# Mutating a minibinder against acyl carrier protein

The binder covers a mostly helical surface of acyl carrier protein from the Terrabacteria group, where exposed hydrophobic side chains lie among polar and charged ones. The starting design is a 93-residue minibinder that meets this surface with its first two helices.

Target sequence: MEESEIIVFIKNEIALMLECKPGDIDEDANFLKLGLTSVQALKVINRMRKALNVNISPVALFEYKTISEFAEYLSNSEQEDEDDE

Starting binder sequence: SAEELKEVMLRDIETFLRKDRRRLRQIAAAQAAGPGSPINTPAQRRKNQDDLEYARDFLRSLLAWLQRLRPTPRIDRIMRTIRELLRIIAALQ

The predicted pose of the binder on its target:
Amino acid sequence: MEESEIIVFIKNEIALMLECKPGDIDEDANFLKLGLTSVQALKVINRMRKALNVNISPVALFEYKTISEFAEYLSNSEQEDEDDE
Amino acid sequence: SAEELKEVMLRDIETFLRKDRRRLRQIAAAQAAGPGSPINTPAQRRKNQDDLEYARDFLRSLLAWLQRLRPTPRIDRIMRTIRELLRIIAALQ
């Protein structure tokens, strides 16, 4: 999945939780500054695991604190791992 | 199911807490090394303070959620760990 598609997916999930439009969400803002609780952020990770069928570690929230950073991380991980094993 | 989601979330929280403790130890070591050390530059200190604030806010939100759950020994243990980490964060700030 491309980075831009992952950004749209995450924005849609967050928009549903916050009851706002995906276009109102700044993908460069810190997850907690968007108004998400830490629990909601962990729920987003779990939904991404199911949708993308990848094993995402919750420690990634420590490393990648914005939607853009997280989406870039996931797009690169999928490209590197999927072709071998 | 709701039970499966709760189990995944508790496991994720436990994993996050172990990483957070390691990060706090790194920050504590940087402070102990003093301002002249290569692991305690002005840029590193800003990064460390940002990480402390992030961890504090994240842990407070987790604690609030856990407090609304039916108590179990596992949940009680997780909450004790969070409170310990919050005390460590306060000492480092």
């Amino acid at each position: 999945m491309e980075e831009s598609e992952i950004i749209v997916f995450i924005k849609n999930e967050i928009a549903l939780m916050l009851e706002c439009k995906p276009g109102d969400i700044d993908e460069d803002a810190n997850f907690l500054k968007l108004g998400l609780t830490s629990v909601q952020a962990l729920k987003v990770i779990n939904r991404m695991r199911k949708a993308l069928n990848v094993n995402i570690s919750p420690v990634a929230l420590f490393e990648y604190k914005t939607i853009s950073e997280f989406a870039e991380y996931l797009s690169n991980s999928e490209q590197e791992d999927e072709d071998d094993e | 199911s709701a039970e499966e989601l709760k189990e995944v979330m508790l496991r994720d929280i436990e994993t996050f807490l172990r990483k957070d403790r390691r990060r706090l130890r790194q920050i504590a070591a940087a402070q102990a090394a003093g301002p002249g050390s290569p692991i305690n530059t002005p840029a590193q200190r800003r990064k460390n303070q940002d990480d402390l604030e992030y961890a504090r806010d994240f842990l407070r939100s987790l604690l609030a959620w856990l407090q609304r759950l039916r108590p179990t020994p596992r949940i009680d243990r997780i909450m004790r760990t969070i409170r310990e980490l919050l005390r460590i964060i306060a000492a480092l700030q």

All structures and binding effects described here are computed predictions rather than measurements. Each step mutates the incumbent, the best design so far, and mutation labels always refer to the binder.

## 1. F58P

In silico, the affinity of the F58P variant falls far below that of the starting design, which remains the incumbent. Binder Phe58, in helix 2, rests against target Leu32, Ser38 and Leu61 and makes a backbone hydrogen bond to that serine. The variant has no reliable bound structure. Proline probably both removes the aromatic packing and distorts the helix.

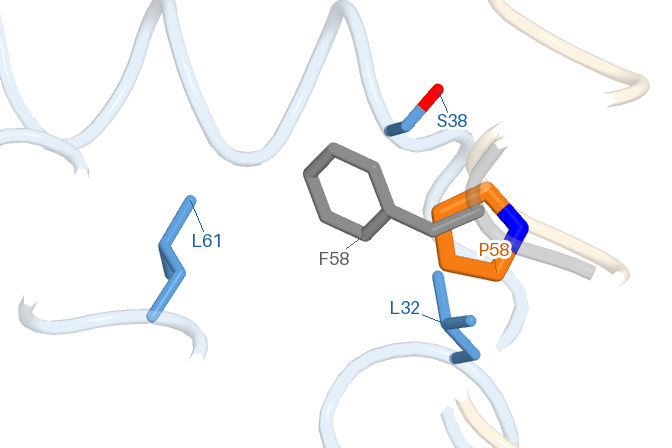
F58P laid onto the earlier pose near target Leu32, Ser38 and Leu61, with the old side chain gray, the new one orange and target residues blue. The close-ups each come from a single predicted structure, whose polar contacts are dashed; the discussion ignores those that don't recur across predictions.

## 2. D20I

The interface after D20I is predicted to be far more stable, and the variant becomes the incumbent. In binder helix 1, Asp20 only grazes target Phe62, whereas isoleucine packs against the ring. Further packing appears between binder Phe16 and target Leu61, binder Lys19 and target Glu63, and binder Tyr54 and target Phe62. In this background, the gain plausibly reflects a closer fit across the whole patch.

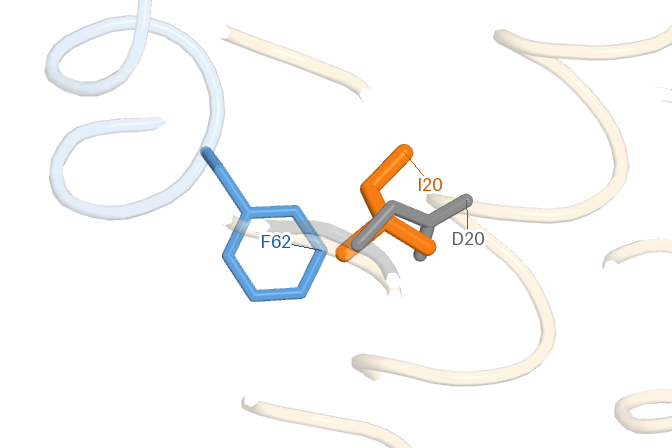
D20I beside target Phe62.

## 3. F16V

The F16V variant is expected to bind about as well as the incumbent and is not kept. Binder Phe16, in helix 1, contacts target Leu61 and Phe62, while valine contacts target Pro58 and Phe62. Binder Phe58 gains packing on target Leu42 and Phe62 as binder Ile13 and Lys19 lose some of theirs, so the changes may cancel.

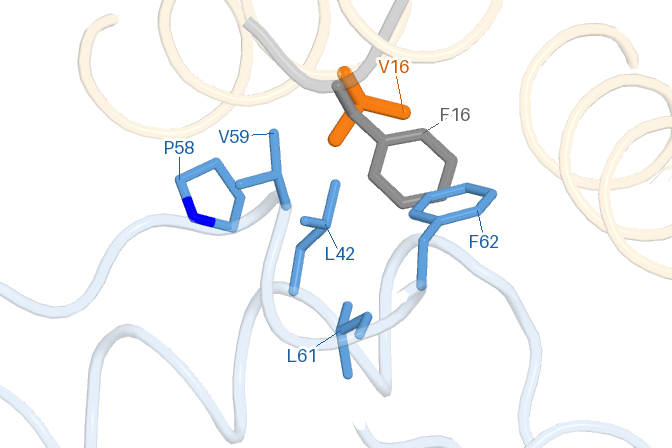
F16V among target Leu42, Pro58, Val59, Leu61 and Phe62.

## 4. D12P

Comparing D12P with the incumbent gives far worse predicted binding, and the mutation is discarded. Binder Asp12, in helix 1, forms a salt bridge with target Arg49 and lies against target Pro58. The variant cannot be placed on the target with confidence. Loss of the charge pair and disruption of the helix are both plausible causes.

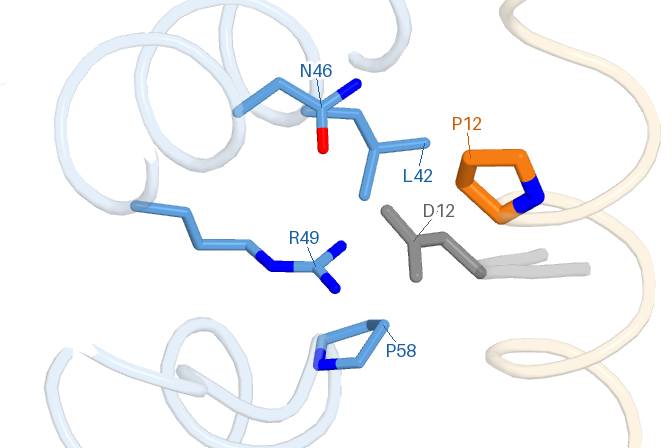
D12P with target Leu42, Asn46, Arg49 and Pro58.

## 5. K19T

Relative to the incumbent, K19T leaves the modelled association about the same and is not adopted. Binder Lys19, in helix 1, touches target Val59, Phe62 and Glu63 and forms a salt bridge with that glutamate. Threonine retains only the valine contact. The bridge therefore seems dispensable, perhaps because water competes effectively for both charges.

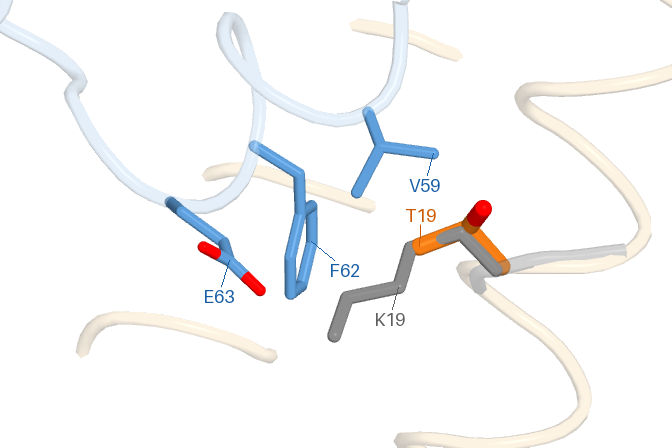
K19T facing target Val59, Phe62 and Glu63.

## 6. D12L and K19A

With D12L and K19A together, computed affinity drops sharply, and the incumbent stands. Binder Leu12 touches target Asn46 and Arg49 but loses the salt bridge and the contact with target Pro58. Binder Ala19 reaches only target Val59, and packing shifts elsewhere. Since threonine was tolerated at binder position 19, suspicion falls on the missing aspartate, although this step does not separate the mutations.

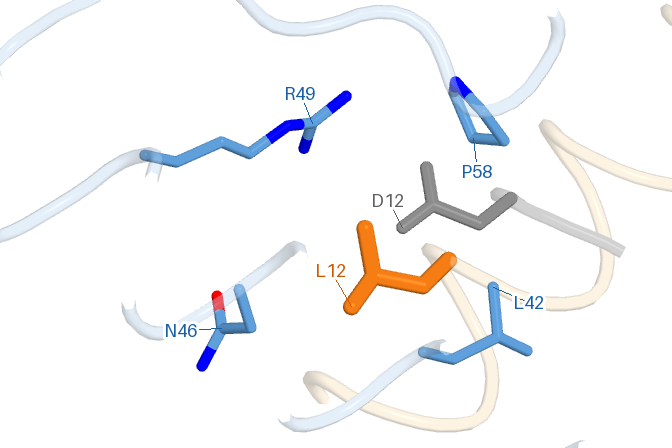
D12L near target Leu42, Asn46, Arg49 and Pro58.

## 7. Y54E

The modelled interface after Y54E is far less stable, so the mutation is dropped. Binder Tyr54, in helix 2, packs against target Asn30, Leu32, Phe62 and Lys65 and hydrogen-bonds to the backbone of target Leu61. No dependable arrangement emerges for the variant. Glutamate could in principle pair with the lysine, but it probably cannot replace a broad ring bearing a hydrogen-bond donor.

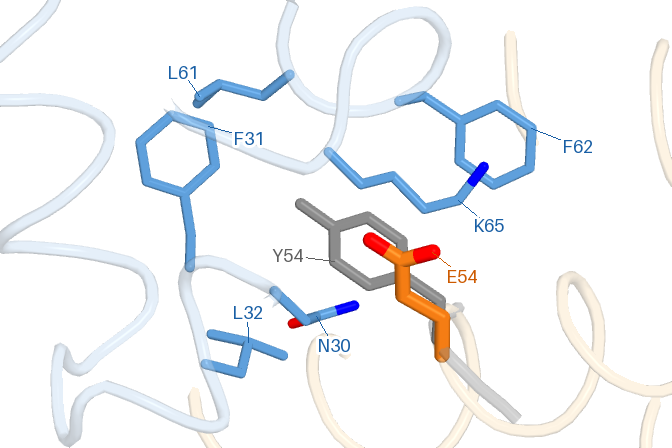
Y54E laid onto the earlier pose near target Asn30, Leu32, Leu61, Phe62 and Lys65.

## 8. D12S

The D12S variant is predicted to be a far worse binder than the incumbent and is rejected. Its placement on the target is uncertain. Serine is small and polar and does not kink a helix as proline does, yet it fares similarly. Together with the leucine variant, this suggests that the charge pairing of binder Asp12 with target Arg49 matters.

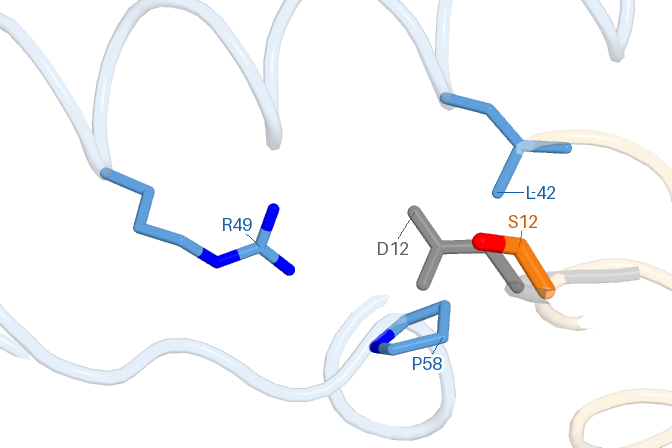
D12S beside target Leu42, Arg49 and Pro58.

## 9. M9I and F58L

Set against the incumbent, M9I with F58L gives worse computed binding, and neither is kept. Binder Met9, in helix 1, spans target Val39, Leu42 and Lys43, but isoleucine misses the valine. Binder Leu58 retains the contact with target Leu32 and the backbone hydrogen bond, but stops packing on target Ser38 and Leu61. Reduced hydrophobic coverage at either site could explain the decline.

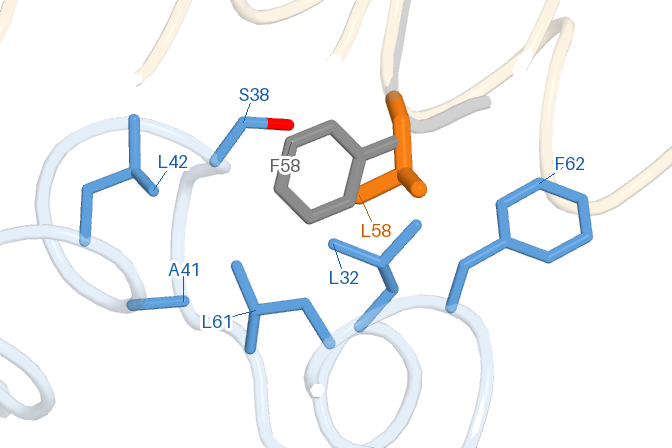
F58L among target Leu32, Ser38, Leu42, Leu61 and Phe62.

## 10. F16M

Relative to the incumbent, F16M makes little difference to the predicted association and is not retained. Methionine keeps the contact with target Phe62 and exchanges target Leu61 for Val59. Binder Phe58 gains target Leu42 while losing target Leu61. Binder position 16 appears to accept hydrophobic side chains of several shapes.

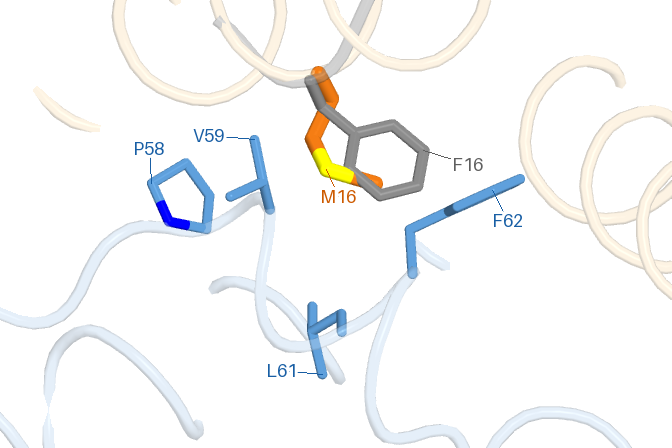
F16M with target Pro58, Val59, Leu61 and Phe62.

## 11. M9W and W65F

In silico, affinity declines with M9W and W65F, leaving the incumbent in place. Binder Trp9 contacts target Val39 and Lys43 but loses target Leu42. In binder helix 2, Phe65 touches target Val39 just as the tryptophan did. A rigid ring may fit less well than flexible methionine, or the smaller ring at position 65 may bury less surface; the effects are not separated.

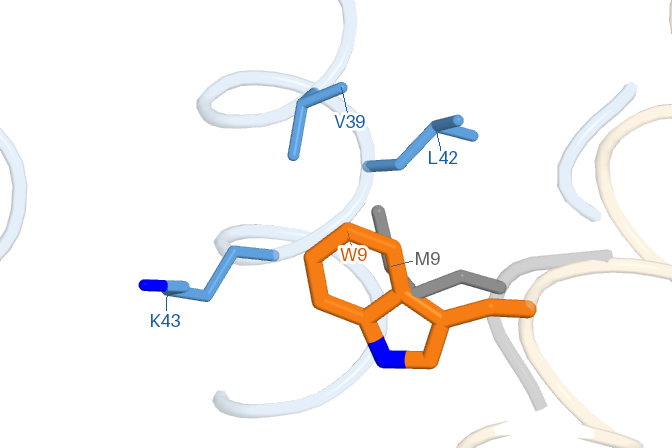
M9W near target Val39, Leu42 and Lys43.

## 12. K19Y

The interface after K19Y is predicted to be more stable, making this variant the incumbent. Binder Tyr19 keeps the packing against target Val59, Phe62 and Glu63 and replaces the salt bridge with a hydrogen bond to the same glutamate. Binder Ala55 gains contact with target Phe62, while binder Phe16 loses target Leu61. The ring plausibly covers this partly hydrophobic patch better than lysine or threonine does.

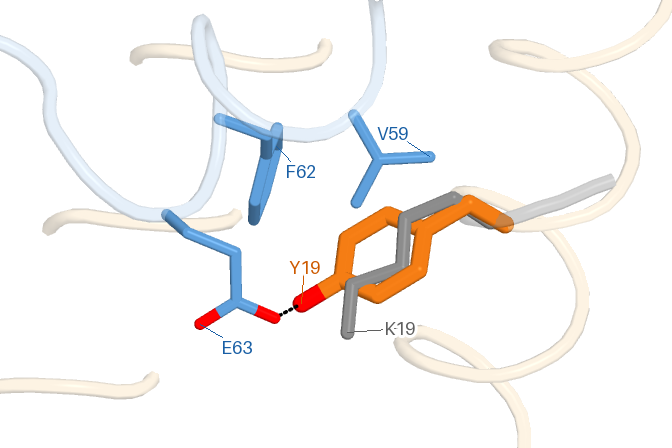
K19Y facing target Val59, Phe62 and Glu63.

## 13. D12R and A55I

The variant carrying D12R and A55I is expected to bind far worse than the incumbent and is discarded. The binder adopts a different pose. Instead of pairing with target Arg49, binder Arg12 packs on target Phe62, hydrogen-bonds to its backbone and sits near the like charge of target Lys65. Binder position 55, in helix 2, moves from target Phe62 to Val39. Charge reversal, added bulk or both may disfavor the original arrangement.

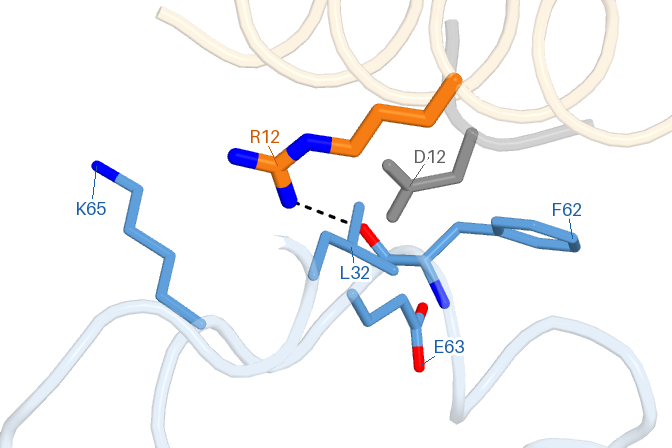
D12R with the old binder laid onto the new pose, near target Leu32, Phe62, Glu63 and Lys65.

## 14. L5E and F16V

Comparing L5E plus F16V with the incumbent gives better predicted binding, and both are carried forward. In binder helix 1, Leu5 only brushes target Lys43 and Asn46, whereas glutamate forms a salt bridge with target Lys50. Binder Val16 adds contact with target Pro58, and binder Phe58 again reaches target Leu42 and Phe62, although binder Tyr19 loses its hydrogen bond.

F16V alone was neutral in step 3, which hints at a benefit from the new charge pair. That comparison preceded K19Y, however, so the gain can only be assigned to the mutations jointly.

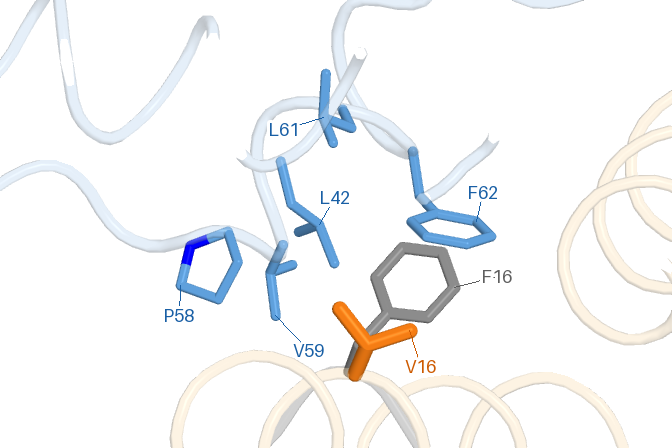
F16V with target Leu42, Pro58, Val59, Leu61 and Phe62.

## 15. R11I and I20D

With R11I and I20D, computed affinity is on par with that of the incumbent, which stays. Binder position 11, in helix 1, has no persistent target contact with either side chain. The restored binder Asp20 now packs against target Phe62, as isoleucine does. The contacts do not fully explain why reversing step 2 costs so little: the intervening mutations may support this patch, or R11I may compensate indirectly.

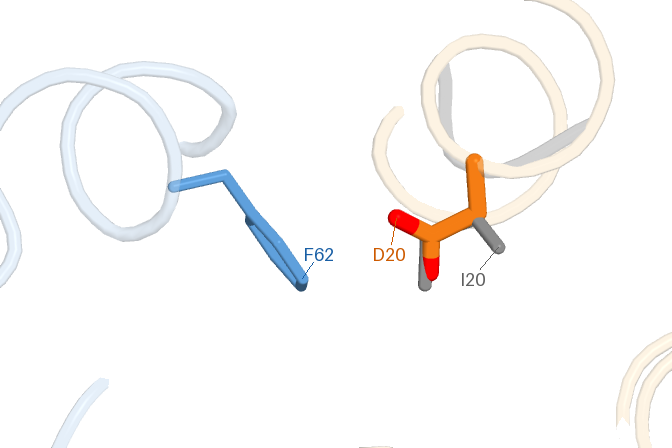
I20D beside target Phe62.

## 16. E5F and D50E

The modelled interface after E5F and D50E is about as stable as before, and neither is adopted. Binder Phe5 trades the salt bridge with target Lys50 for packing on target Lys43. In binder helix 2, Asp50 pairs with target Lys65, while glutamate makes no lasting contact. Neither bridge appears essential, though the new packing may offset their loss.

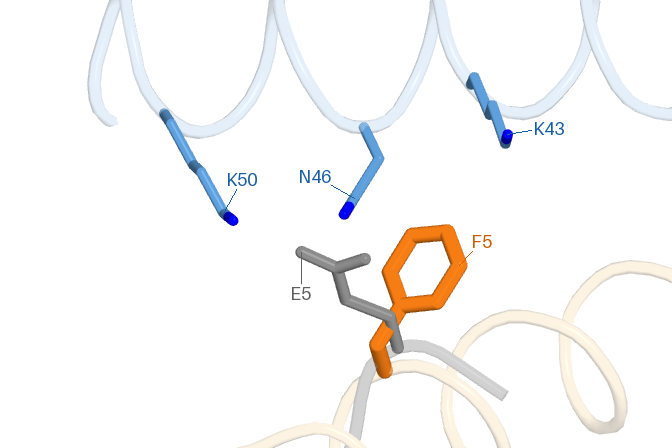
E5F near target Lys43, Asn46 and Lys50.

## 17. I20F and A55M

The variant with I20F and A55M is predicted to be a worse binder than the incumbent and is set aside. Binder Phe20 still lies against target Phe62, whereas binder Met55 loses alanine's marginal contact with that ring. Binder Tyr54 loses target Asn30, and binder Phe58 loses target Leu61, although binder Leu62 gains a backbone hydrogen bond to target Ser38. Either larger side chain may crowd its neighbors.

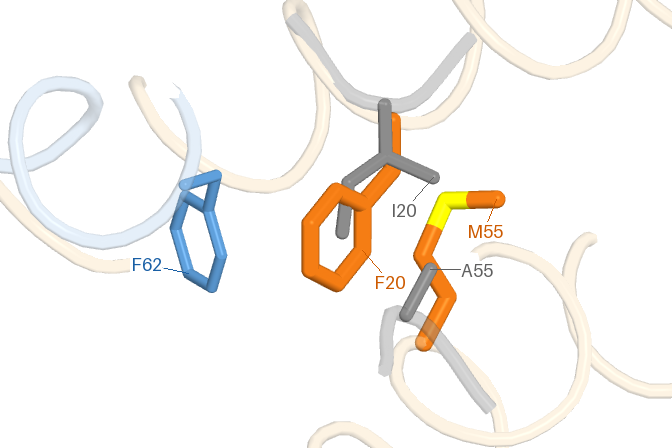
I20F and A55M around target Phe62.

## 18. T15V

Relative to the incumbent, T15V leaves the predicted association essentially unchanged and is not kept. Threonine and valine at this position in binder helix 1 both rest on target Pro58. Given their similar branched shapes, the result suggests that the hydroxyl contributes little.

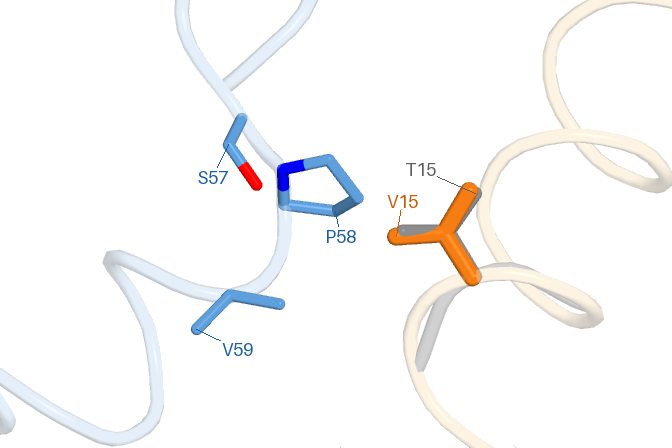
T15V beside target Ser57, Pro58 and Val59.

## The final design

The best design is the incumbent from step 14, carrying L5E, F16V, K19Y and D20I. It is predicted to bind far better than the starting design, and its interface is modelled with confidence.

Final binder sequence: SAEEEKEVMLRDIETVLRYIRRRLRQIAAAQAAGPGSPINTPAQRRKNQDDLEYARDFLRSLLAWLQRLRPTPRIDRIMRTIRELLRIIAALQ

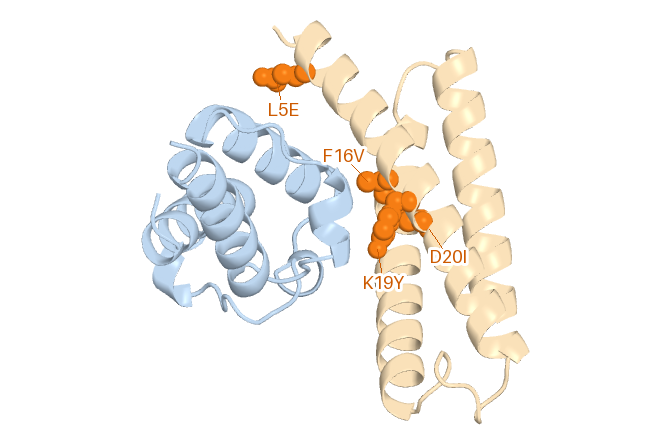
The final complex, with the target pale blue, the binder pale orange and the side chains that differ from the start as orange spheres.

## What the target wants from a binder

The predictions favor aspartate at binder position 12, opposite target Arg49, and aromatic residues on helix 2. Binder Tyr54 combines packing with a hydrogen bond to the target backbone, while binder Phe58 covers target Leu32, Ser38, Leu42, Leu61 and Phe62. Every variant altering these binder positions has weaker predicted binding. Binder Met9 and Trp65, over target Val39, also seem worth retaining, though that evidence comes from paired mutations.

Around target Phe62, the predictions favor tyrosine at binder position 19 and accept valine, methionine or phenylalanine at position 16. Isoleucine at binder position 20 helps greatly in the starting background but may matter less later. Binder position 15 accepts threonine or valine, and salt bridges from binder positions 5, 19 and 50 appear replaceable.

The predictions argue against proline in the contacting helices, a neutral or positive residue at binder position 12, and an acid in place of binder Tyr54. They also disfavor enlarging binder positions 20 and 55 together.